# Designing a minibinder against a PepSY domain-containing protein from Streptosporangiaceae

Target sequence: MGSLEKVGTAAVDAVEGSTLLSLQSENEGRLWEAQLAGPDGTEQVLEVDASGKVVSEPRVKDTGKEEKARVMAIVKDAEITFEDAVEKLSSSVKQGKIIHLSLDRYSDNLLVWDADVVGPDGTWHGVKVDAKDGTVTKNG

Starting binder: SEEVMAMYAVLRRNLSSEEFDKLRNIVLKQMGFDPIEELNLEEAGDLVRIMYYYYETGEAEELIAQ

In silico complex, binder last:
């Protein structure tokens, strides 16, 4: 199984000037769906396999002007990188496997890397990493 | 299971993080769980199936909007 950082890097490299918004495990980690933001807030989706190889053409999501502006603000305001978020998540659940990770802003203005992590015993953990200061909140 | 993970992926593609959290918390409460509880594999599967049911039937939007 390739590292999640390798998967995220491969996704970003496939779309010029992009920032990673999310990674979603598929086929129990054999495939990853990546969501990327371009400089104008346009979102694209592609798939990366477990070895870090991009296996699909990027597909543009049909979103409106307001959604593009929202995405641009999220990318601009985030201060915790994808790699930092993965490191903090891996530390928070010993031997855990991240199955979903996304950067998103809530209606109360909270900006987080939002994740679900499965422990070695099969237990599911909701974990958030504050995208401004790196504070980790588990189960909630 | 592959089926549960497929349902999970659909929910994540179509709901924002906040919407997902709201629906999850509603369903957890209906199942009798505190939102901070760790779920075992079977419980997590049941949660995802119920969330997916609400999403597929169109009820999720009403529940989230409350």
């Amino acid at each position: 199984m390739g590292s999640l950082e390798k998967v995220g890097t491969a996704a970003v490299d496939a779309v010029e000037g992009s920032t990673l918004l999310s990674l979603q495990s598929e086929n129990e980690g054999r495939l990853w769906e990546a969501q990327l933001a371009g400089p104008d807030g346009t979102e694209q989706v592609l798939e990366v396999d477990a070895s870090g190889k991009v296996v699909s053409e990027p597909r543009v999501k049909d979103t409106g002007k307001e959604e593009k502006a929202r995405v641009m603000a999220i990318v601009k305001d985030a201060e915790i990188t994808f790699e930092d978020a993965v490191e903090k998540l891996s530390s928070s659940v010993k031997q855990g496997k991240i199955i979903h990770l996304s950067l998103d802003r809530y209606s109360d203005n909270l900006l987080v890397w939002d994740a679900d992590v499965v422990g070695p015993d099969g237990t599911w953990h909701g974990v958030k990493v504050d995208a401004k200061d790196g504070t980790v909140t588990k189960n909630g | 299971s592959e089926e549960v993970m497929a349902m999970y992926a659909v929910l994540r593609r179509n709901l924002s993080s906040e919407e997902f959290d709201k629906l999850r918390n509603i369903v957890l409460k209906q199942m009798g769980f505190d939102p901070i509880e760790e779920l075992n594999l079977e419980e997590a599967g049941d949660l995802v199936r119920i969330m997916y049911y609400y999403y597929e039937t169109g009820e999720a939007e009403e529940l989230i909007a409350q």

All structures and rankings here are computational predictions of the interface, and none has been checked by experiment.

## Pro35Tyr

The Pro35Tyr mutant ranked better than the starting design. In the binder's loop, proline had only grazed target Asn139, whereas tyrosine packed against Gly140. Binder Ile36 and Arg24 gained packing on target Trp124, although binder Met5 lost it. Replacing the rigid proline may have let the loop settle against the target. This mutant became the incumbent, the design to beat.

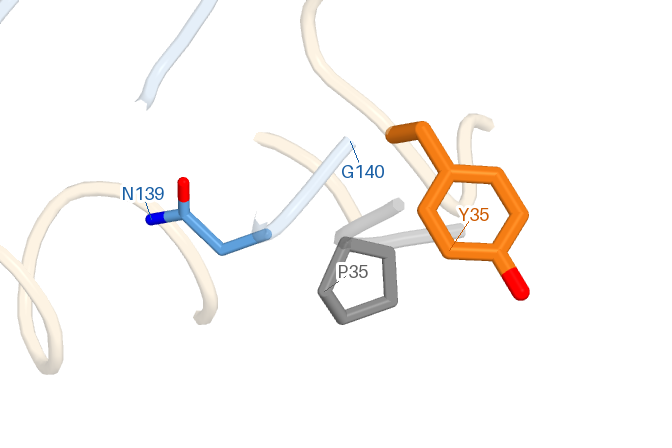
Pro35Tyr near target Asn139 and Gly140, with the old side chain gray, the new one orange and target residues blue. These views use one predicted model apiece and draw its polar contacts as dashes; the description keeps to bonds found in a majority of the models.

## Asp34Glu

Asp34Glu left predicted affinity essentially unchanged. The loop aspartate had barely reached target Gly140, and the longer glutamate found no lasting partner. The swap was dropped.

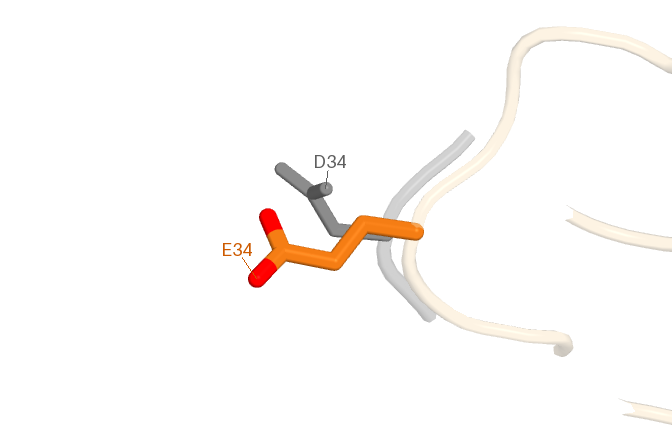
Asp34Glu, with no target residue close enough to draw.

## Arg24Lys

With Arg24Lys, in helix 2, the design ranked about the same. Arginine had formed a salt bridge with target Asp116 and packed on Trp124, while lysine only brushed them. Keeping a positive charge near the aspartate may have been enough. The incumbent stayed.

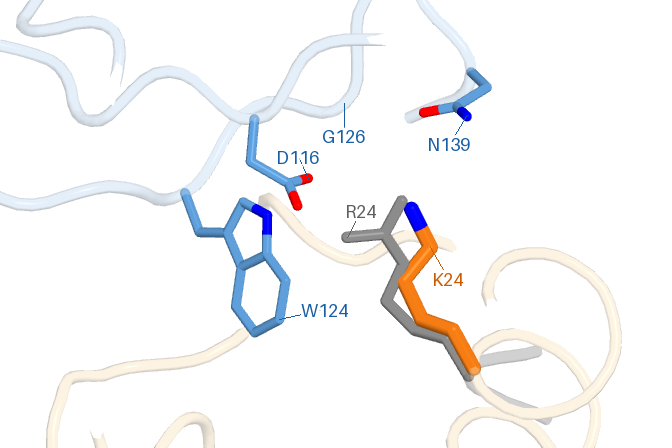
Arg24Lys beside target Asp116, Trp124, Gly126 and Asn139.

## Tyr35Ile

Tyr35Ile made no real difference to the modelled interface. Isoleucine gave up the packing on target Gly140 and just skimmed Asn139. The earlier gain therefore probably owed more to replacing proline than to the aromatic ring itself. Tyrosine was retained.

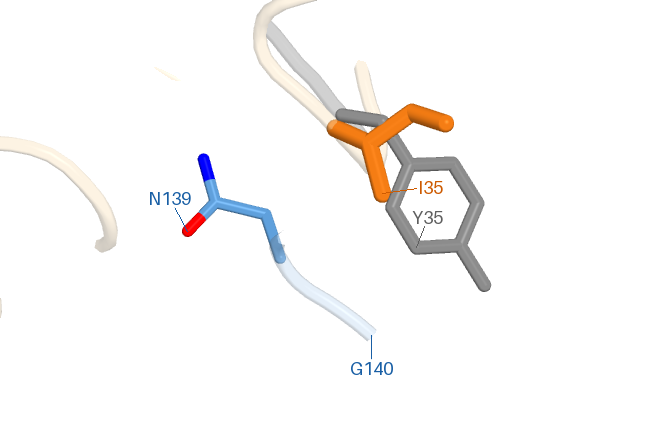
Tyr35Ile near target Asn139 and Gly140.

## Ala6Lys

The ranking held steady with Ala6Lys. Neither side chain at this helix 1 position made a persistent contact with the target, so the added charge had no evident partner. Alanine stayed.

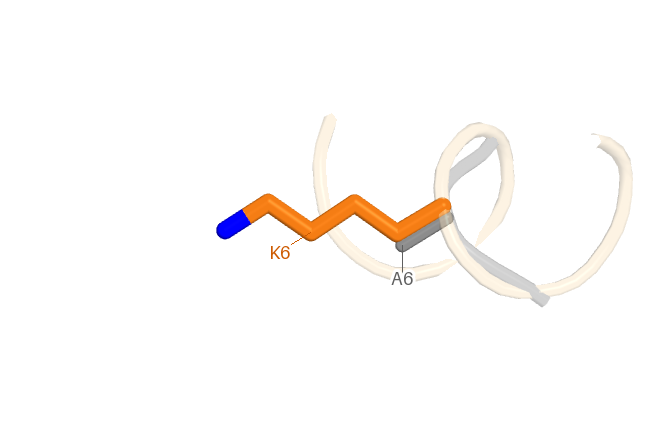
Ala6Lys, with no target residue within drawing range.

## Arg24Met

Arg24Met weakened the modelled interaction and was discarded. Methionine lost the salt bridge to target Asp116 and scarcely touched Trp124. Binder Arg12 and Ser17 also lost bonds to target Asp114, but that had happened harmlessly with lysine. The likelier cause was the missing positive charge beside an acidic patch.

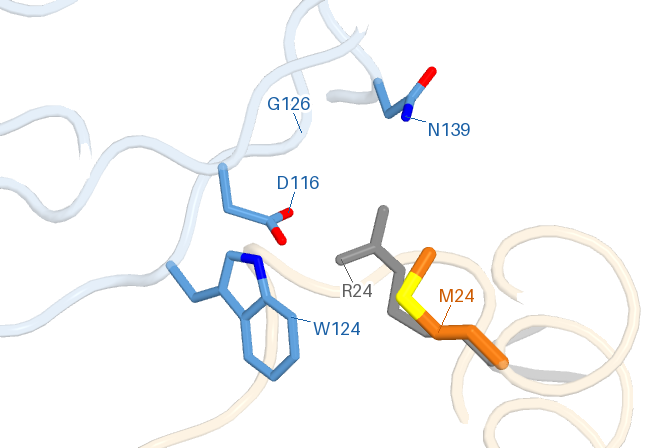
Arg24Met beside target Asp116, Trp124, Gly126 and Asn139.

## Tyr8Phe

The Tyr8Phe mutant, in helix 1, ranked level with the incumbent and did not replace it. Phenylalanine kept the packing on target Gln24, Ile99, His100, Asp116 and Trp124, but had no hydroxyl to hydrogen-bond with Asp116. The ring appeared to matter more than that bond.

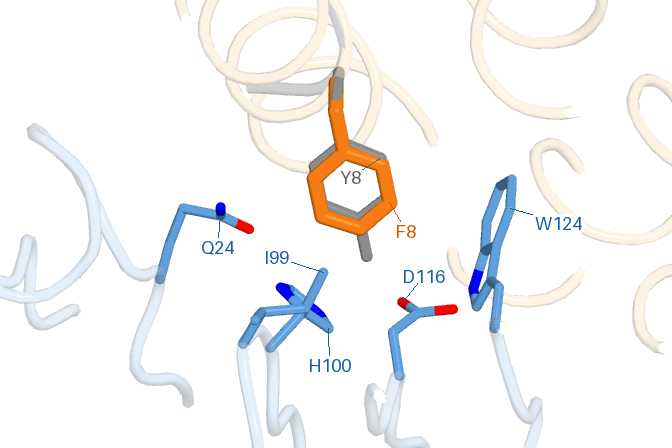
Tyr8Phe among target Gln24, Ile99, His100, Asp116 and Trp124.

## Arg12Asn

Predicted affinity fell sharply with Arg12Asn. From helix 1, arginine had packed on target His100 and formed salt bridges with Asp114 and Asp116. Asparagine is short and neutral, and the mutant could not be placed reliably on the target. This suggested that Arg12 anchored the complex, and it was kept.

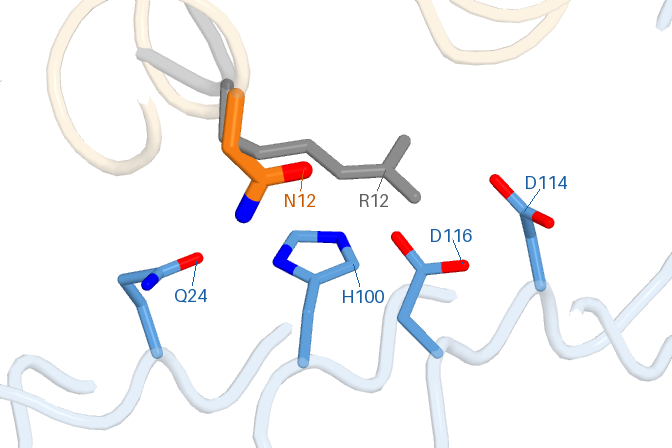
Arg12Asn laid onto the earlier design's pose, with target Gln24, His100, Asp114 and Asp116.

## Tyr8Arg

Tyr8Arg ranked worse and was set aside. Arginine still packed on target Ile99 and Trp124, but lost tyrosine's contacts with Gln24, His100 and Asp116. Since phenylalanine had been tolerated, the site seemed to need a broad aromatic ring, for which a flexible, charged chain was a poor substitute.

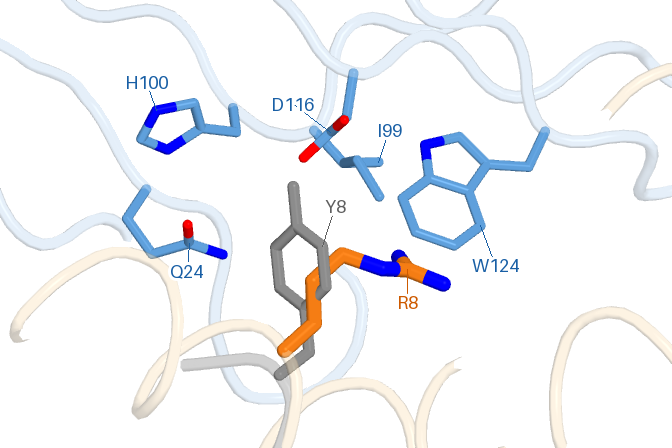
Tyr8Arg among target Gln24, Ile99, His100, Asp116 and Trp124.

## Phe20Arg

The modelled interface deteriorated with Phe20Arg. In helix 2, phenylalanine had lain at the edge of contact with target Asp116 and Trp124. Arginine made a new salt bridge to Asp114, but binder Tyr8 lost its packing on target Gln24, Ile99 and His100. The extra charge may have competed with binder Arg12, which already paired with Asp114. The swap was rejected.

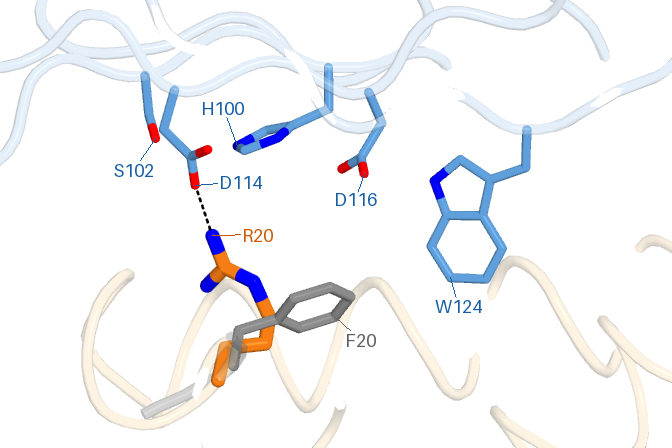
Phe20Arg near target His100, Ser102, Asp114, Asp116 and Trp124.

## Ser17Lys

Ser17Lys gave a much lower predicted affinity. This helix 2 serine had nestled against target Asp104, Tyr106 and Asp114, hydrogen-bonding to Ser102 and Asp114 and, through its backbone, to Asp104. Lysine kept the packing and the Ser102 bond, but formed no salt bridge with either aspartate. Binder Glu18 also lost its packing on target Tyr106 and Ser107, and binder Arg12 its bridge to Asp114. Lysine was probably too long for so snug a site, and serine remained.

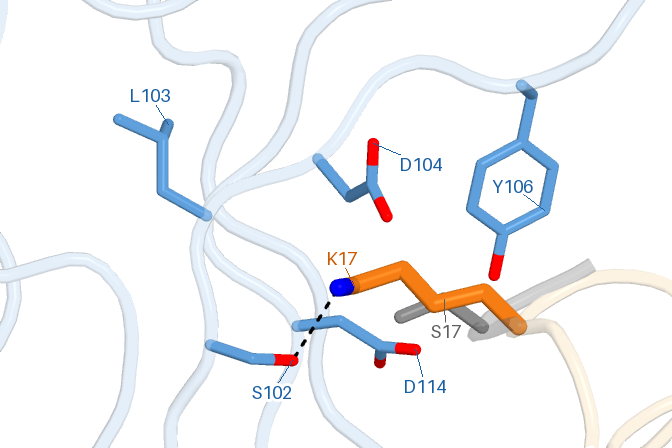
Ser17Lys against target Ser102, Asp104, Tyr106 and Asp114.

## Val48Leu

Val48Leu, in helix 3, neither raised nor lowered the ranking appreciably. Leucine packed on target Trp124 as valine had. Binder Phe20 gained contact with that tryptophan while binder Tyr8 lost it, perhaps an even trade. The incumbent stood.

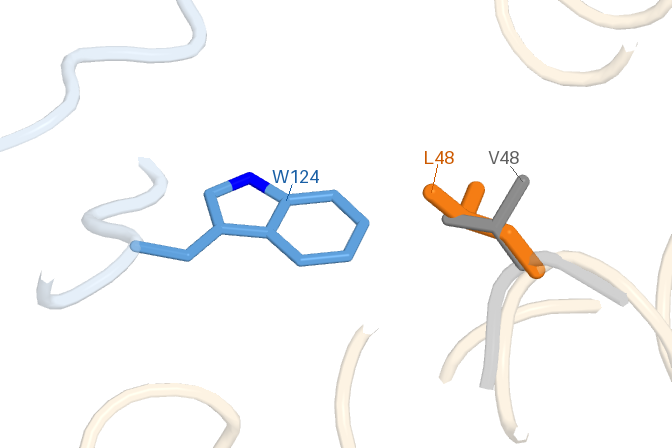
Val48Leu against target Trp124.

## Phe20Ile

Predicted affinity was about the same after Phe20Ile, which was not adopted. Isoleucine lost phenylalanine's faint contacts with target Asp116 and Trp124. Binder Tyr8 shed the same packing as in Phe20Arg, so that loss alone could not explain the arginine result. The position seemed to accept another hydrophobic residue more readily than a positive charge.

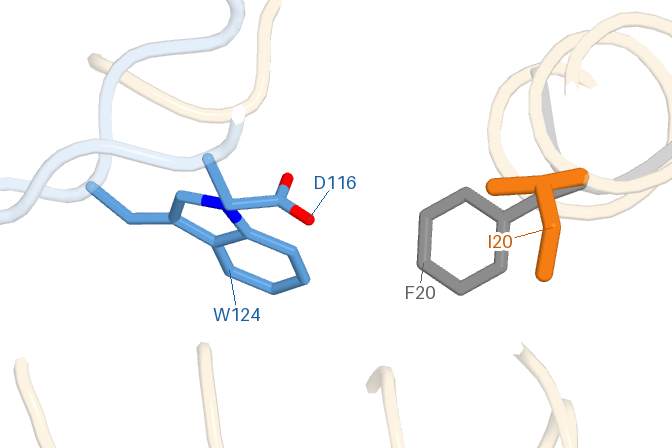
Phe20Ile near target Asp116 and Trp124.

## Glu37Tyr

The modelled interaction was no stronger or weaker with Glu37Tyr. The loop glutamate had packed on target Thr123, His125 and Gly140, and tyrosine rested on Asn139 instead. Neither arrangement seemed preferred, and glutamate stayed.

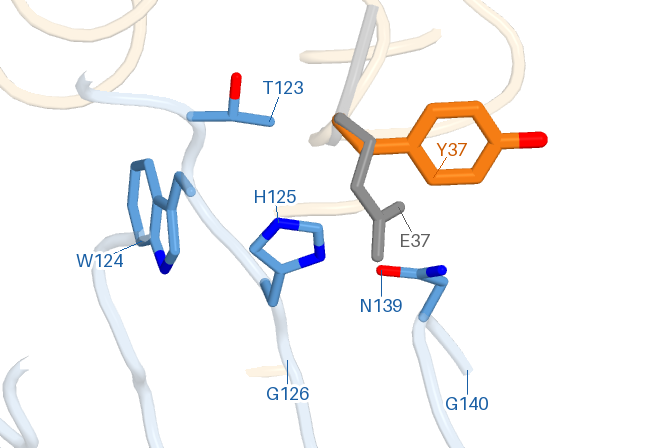
Glu37Tyr near target Thr123, His125, Asn139 and Gly140.

## Val48Tyr

Predicted affinity increased with Val48Tyr. Like valine, tyrosine packed on target Trp124. Binder Met5 regained contact with that residue, while binder Arg24 and Leu47 lost theirs. The contacts alone did not explain the gain, but leucine's neutral result suggested that a large aromatic ring covered the tryptophan better than an aliphatic chain. This mutant, carrying Tyr35 and Tyr48, became the incumbent.

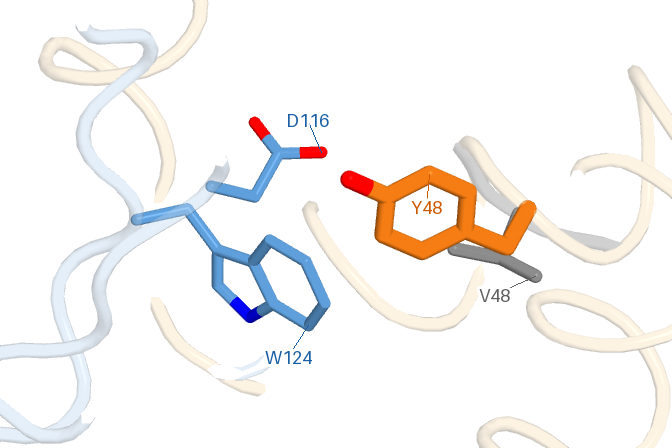
Val48Tyr beside target Trp124 and Asp116.

## Leu41Pro

Leu41Pro ranked on a par with the new incumbent. Leucine, in helix 3, had made no stable target contact. Proline packed on target Gly122, and binder Ala44 came against target Trp124, but these small additions apparently counted for little. The swap was not kept.

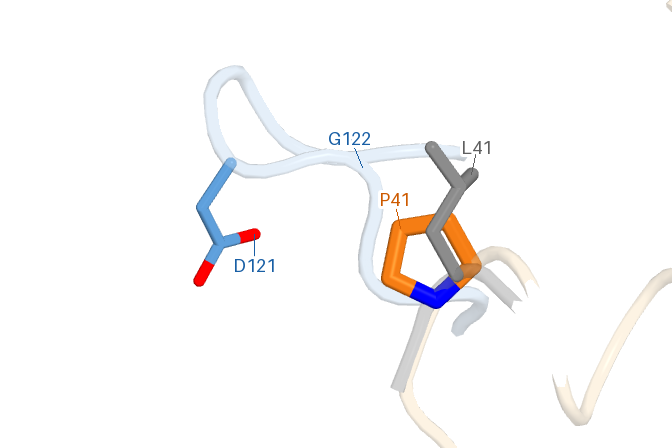
Leu41Pro near target Asp121 and Gly122.

## Ser17Val

With Ser17Val, predicted affinity hardly moved. Valine lost the side-chain hydrogen bonds to target Ser102 and Asp114, but kept the backbone bond to Asp104 and the packing on Asp104, Tyr106 and Asp114. Set beside the lysine result, this implied that compact size mattered more than the hydroxyl. Serine was retained.

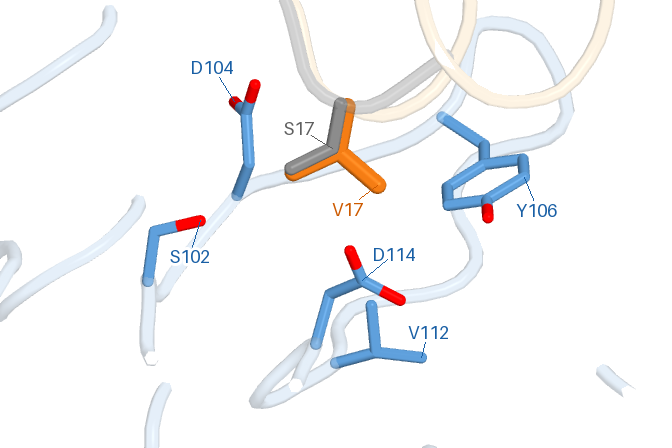
Ser17Val against target Ser102, Asp104, Tyr106 and Asp114.

## Glu37Ser

Glu37Ser left the ranking much as it was. Glutamate had packed on target His125 and Asn139 in the incumbent. Serine instead made a backbone-to-backbone hydrogen bond with Trp124, packed on Gly140 and bonded to its backbone. Such bonds may merely replace those made with water, and the swap was not carried forward.

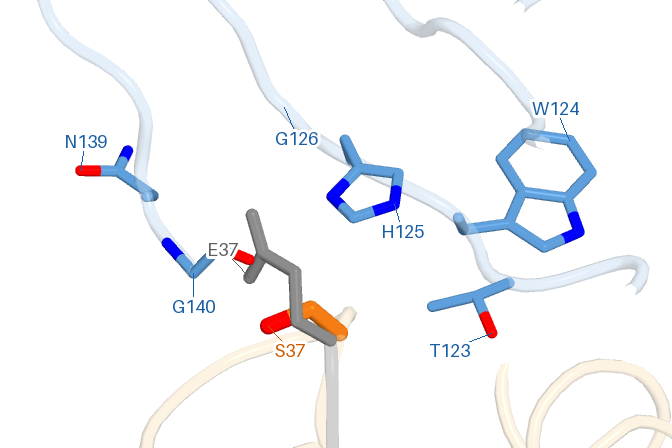
Glu37Ser near target Trp124, His125, Asn139 and Gly140.

## The final design

The best design carried Pro35Tyr and Val48Tyr. It ranked far better than the start, and its interface was predicted with confidence.

Final binder: SEEVMAMYAVLRRNLSSEEFDKLRNIVLKQMGFDYIEELNLEEAGDLYRIMYYYYETGEAEELIAQ

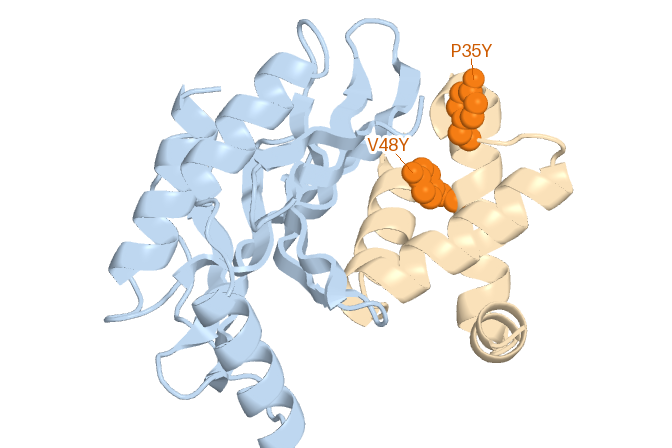
The final complex, with the target pale blue, the binder pale orange and the side chains changed by Pro35Tyr and Val48Tyr as orange spheres.

## What this target wants from a binder

The predictions favored positive charge facing the target's acidic strand residues. Binder Arg12, bridging target Asp114 and Asp116, appeared central, and position 24 did best with arginine or lysine. Binder Arg13 paired with target Glu26 and Glu33, while binder Glu18 and Asp21 engaged target Tyr106, Ser107 and Lys128, although these three binder positions were never varied.

The models also favored aromatic packing around target Trp124, with tyrosine or phenylalanine at binder position 8 and tyrosine at 48. Position 17 suited a compact residue such as serine or valine, and position 20 a hydrophobic one. In the loop, tyrosine at 35 beat proline, with isoleucine doing about as well. The swaps tried at 6, 34, 37 and 41 mattered little.

The changes to avoid, by these predictions, were removing the charge at binder positions 12 or 24 and placing long, positive side chains at 8, 17 or 20. Even on this acidic surface, positive charge appeared useful only where it fitted.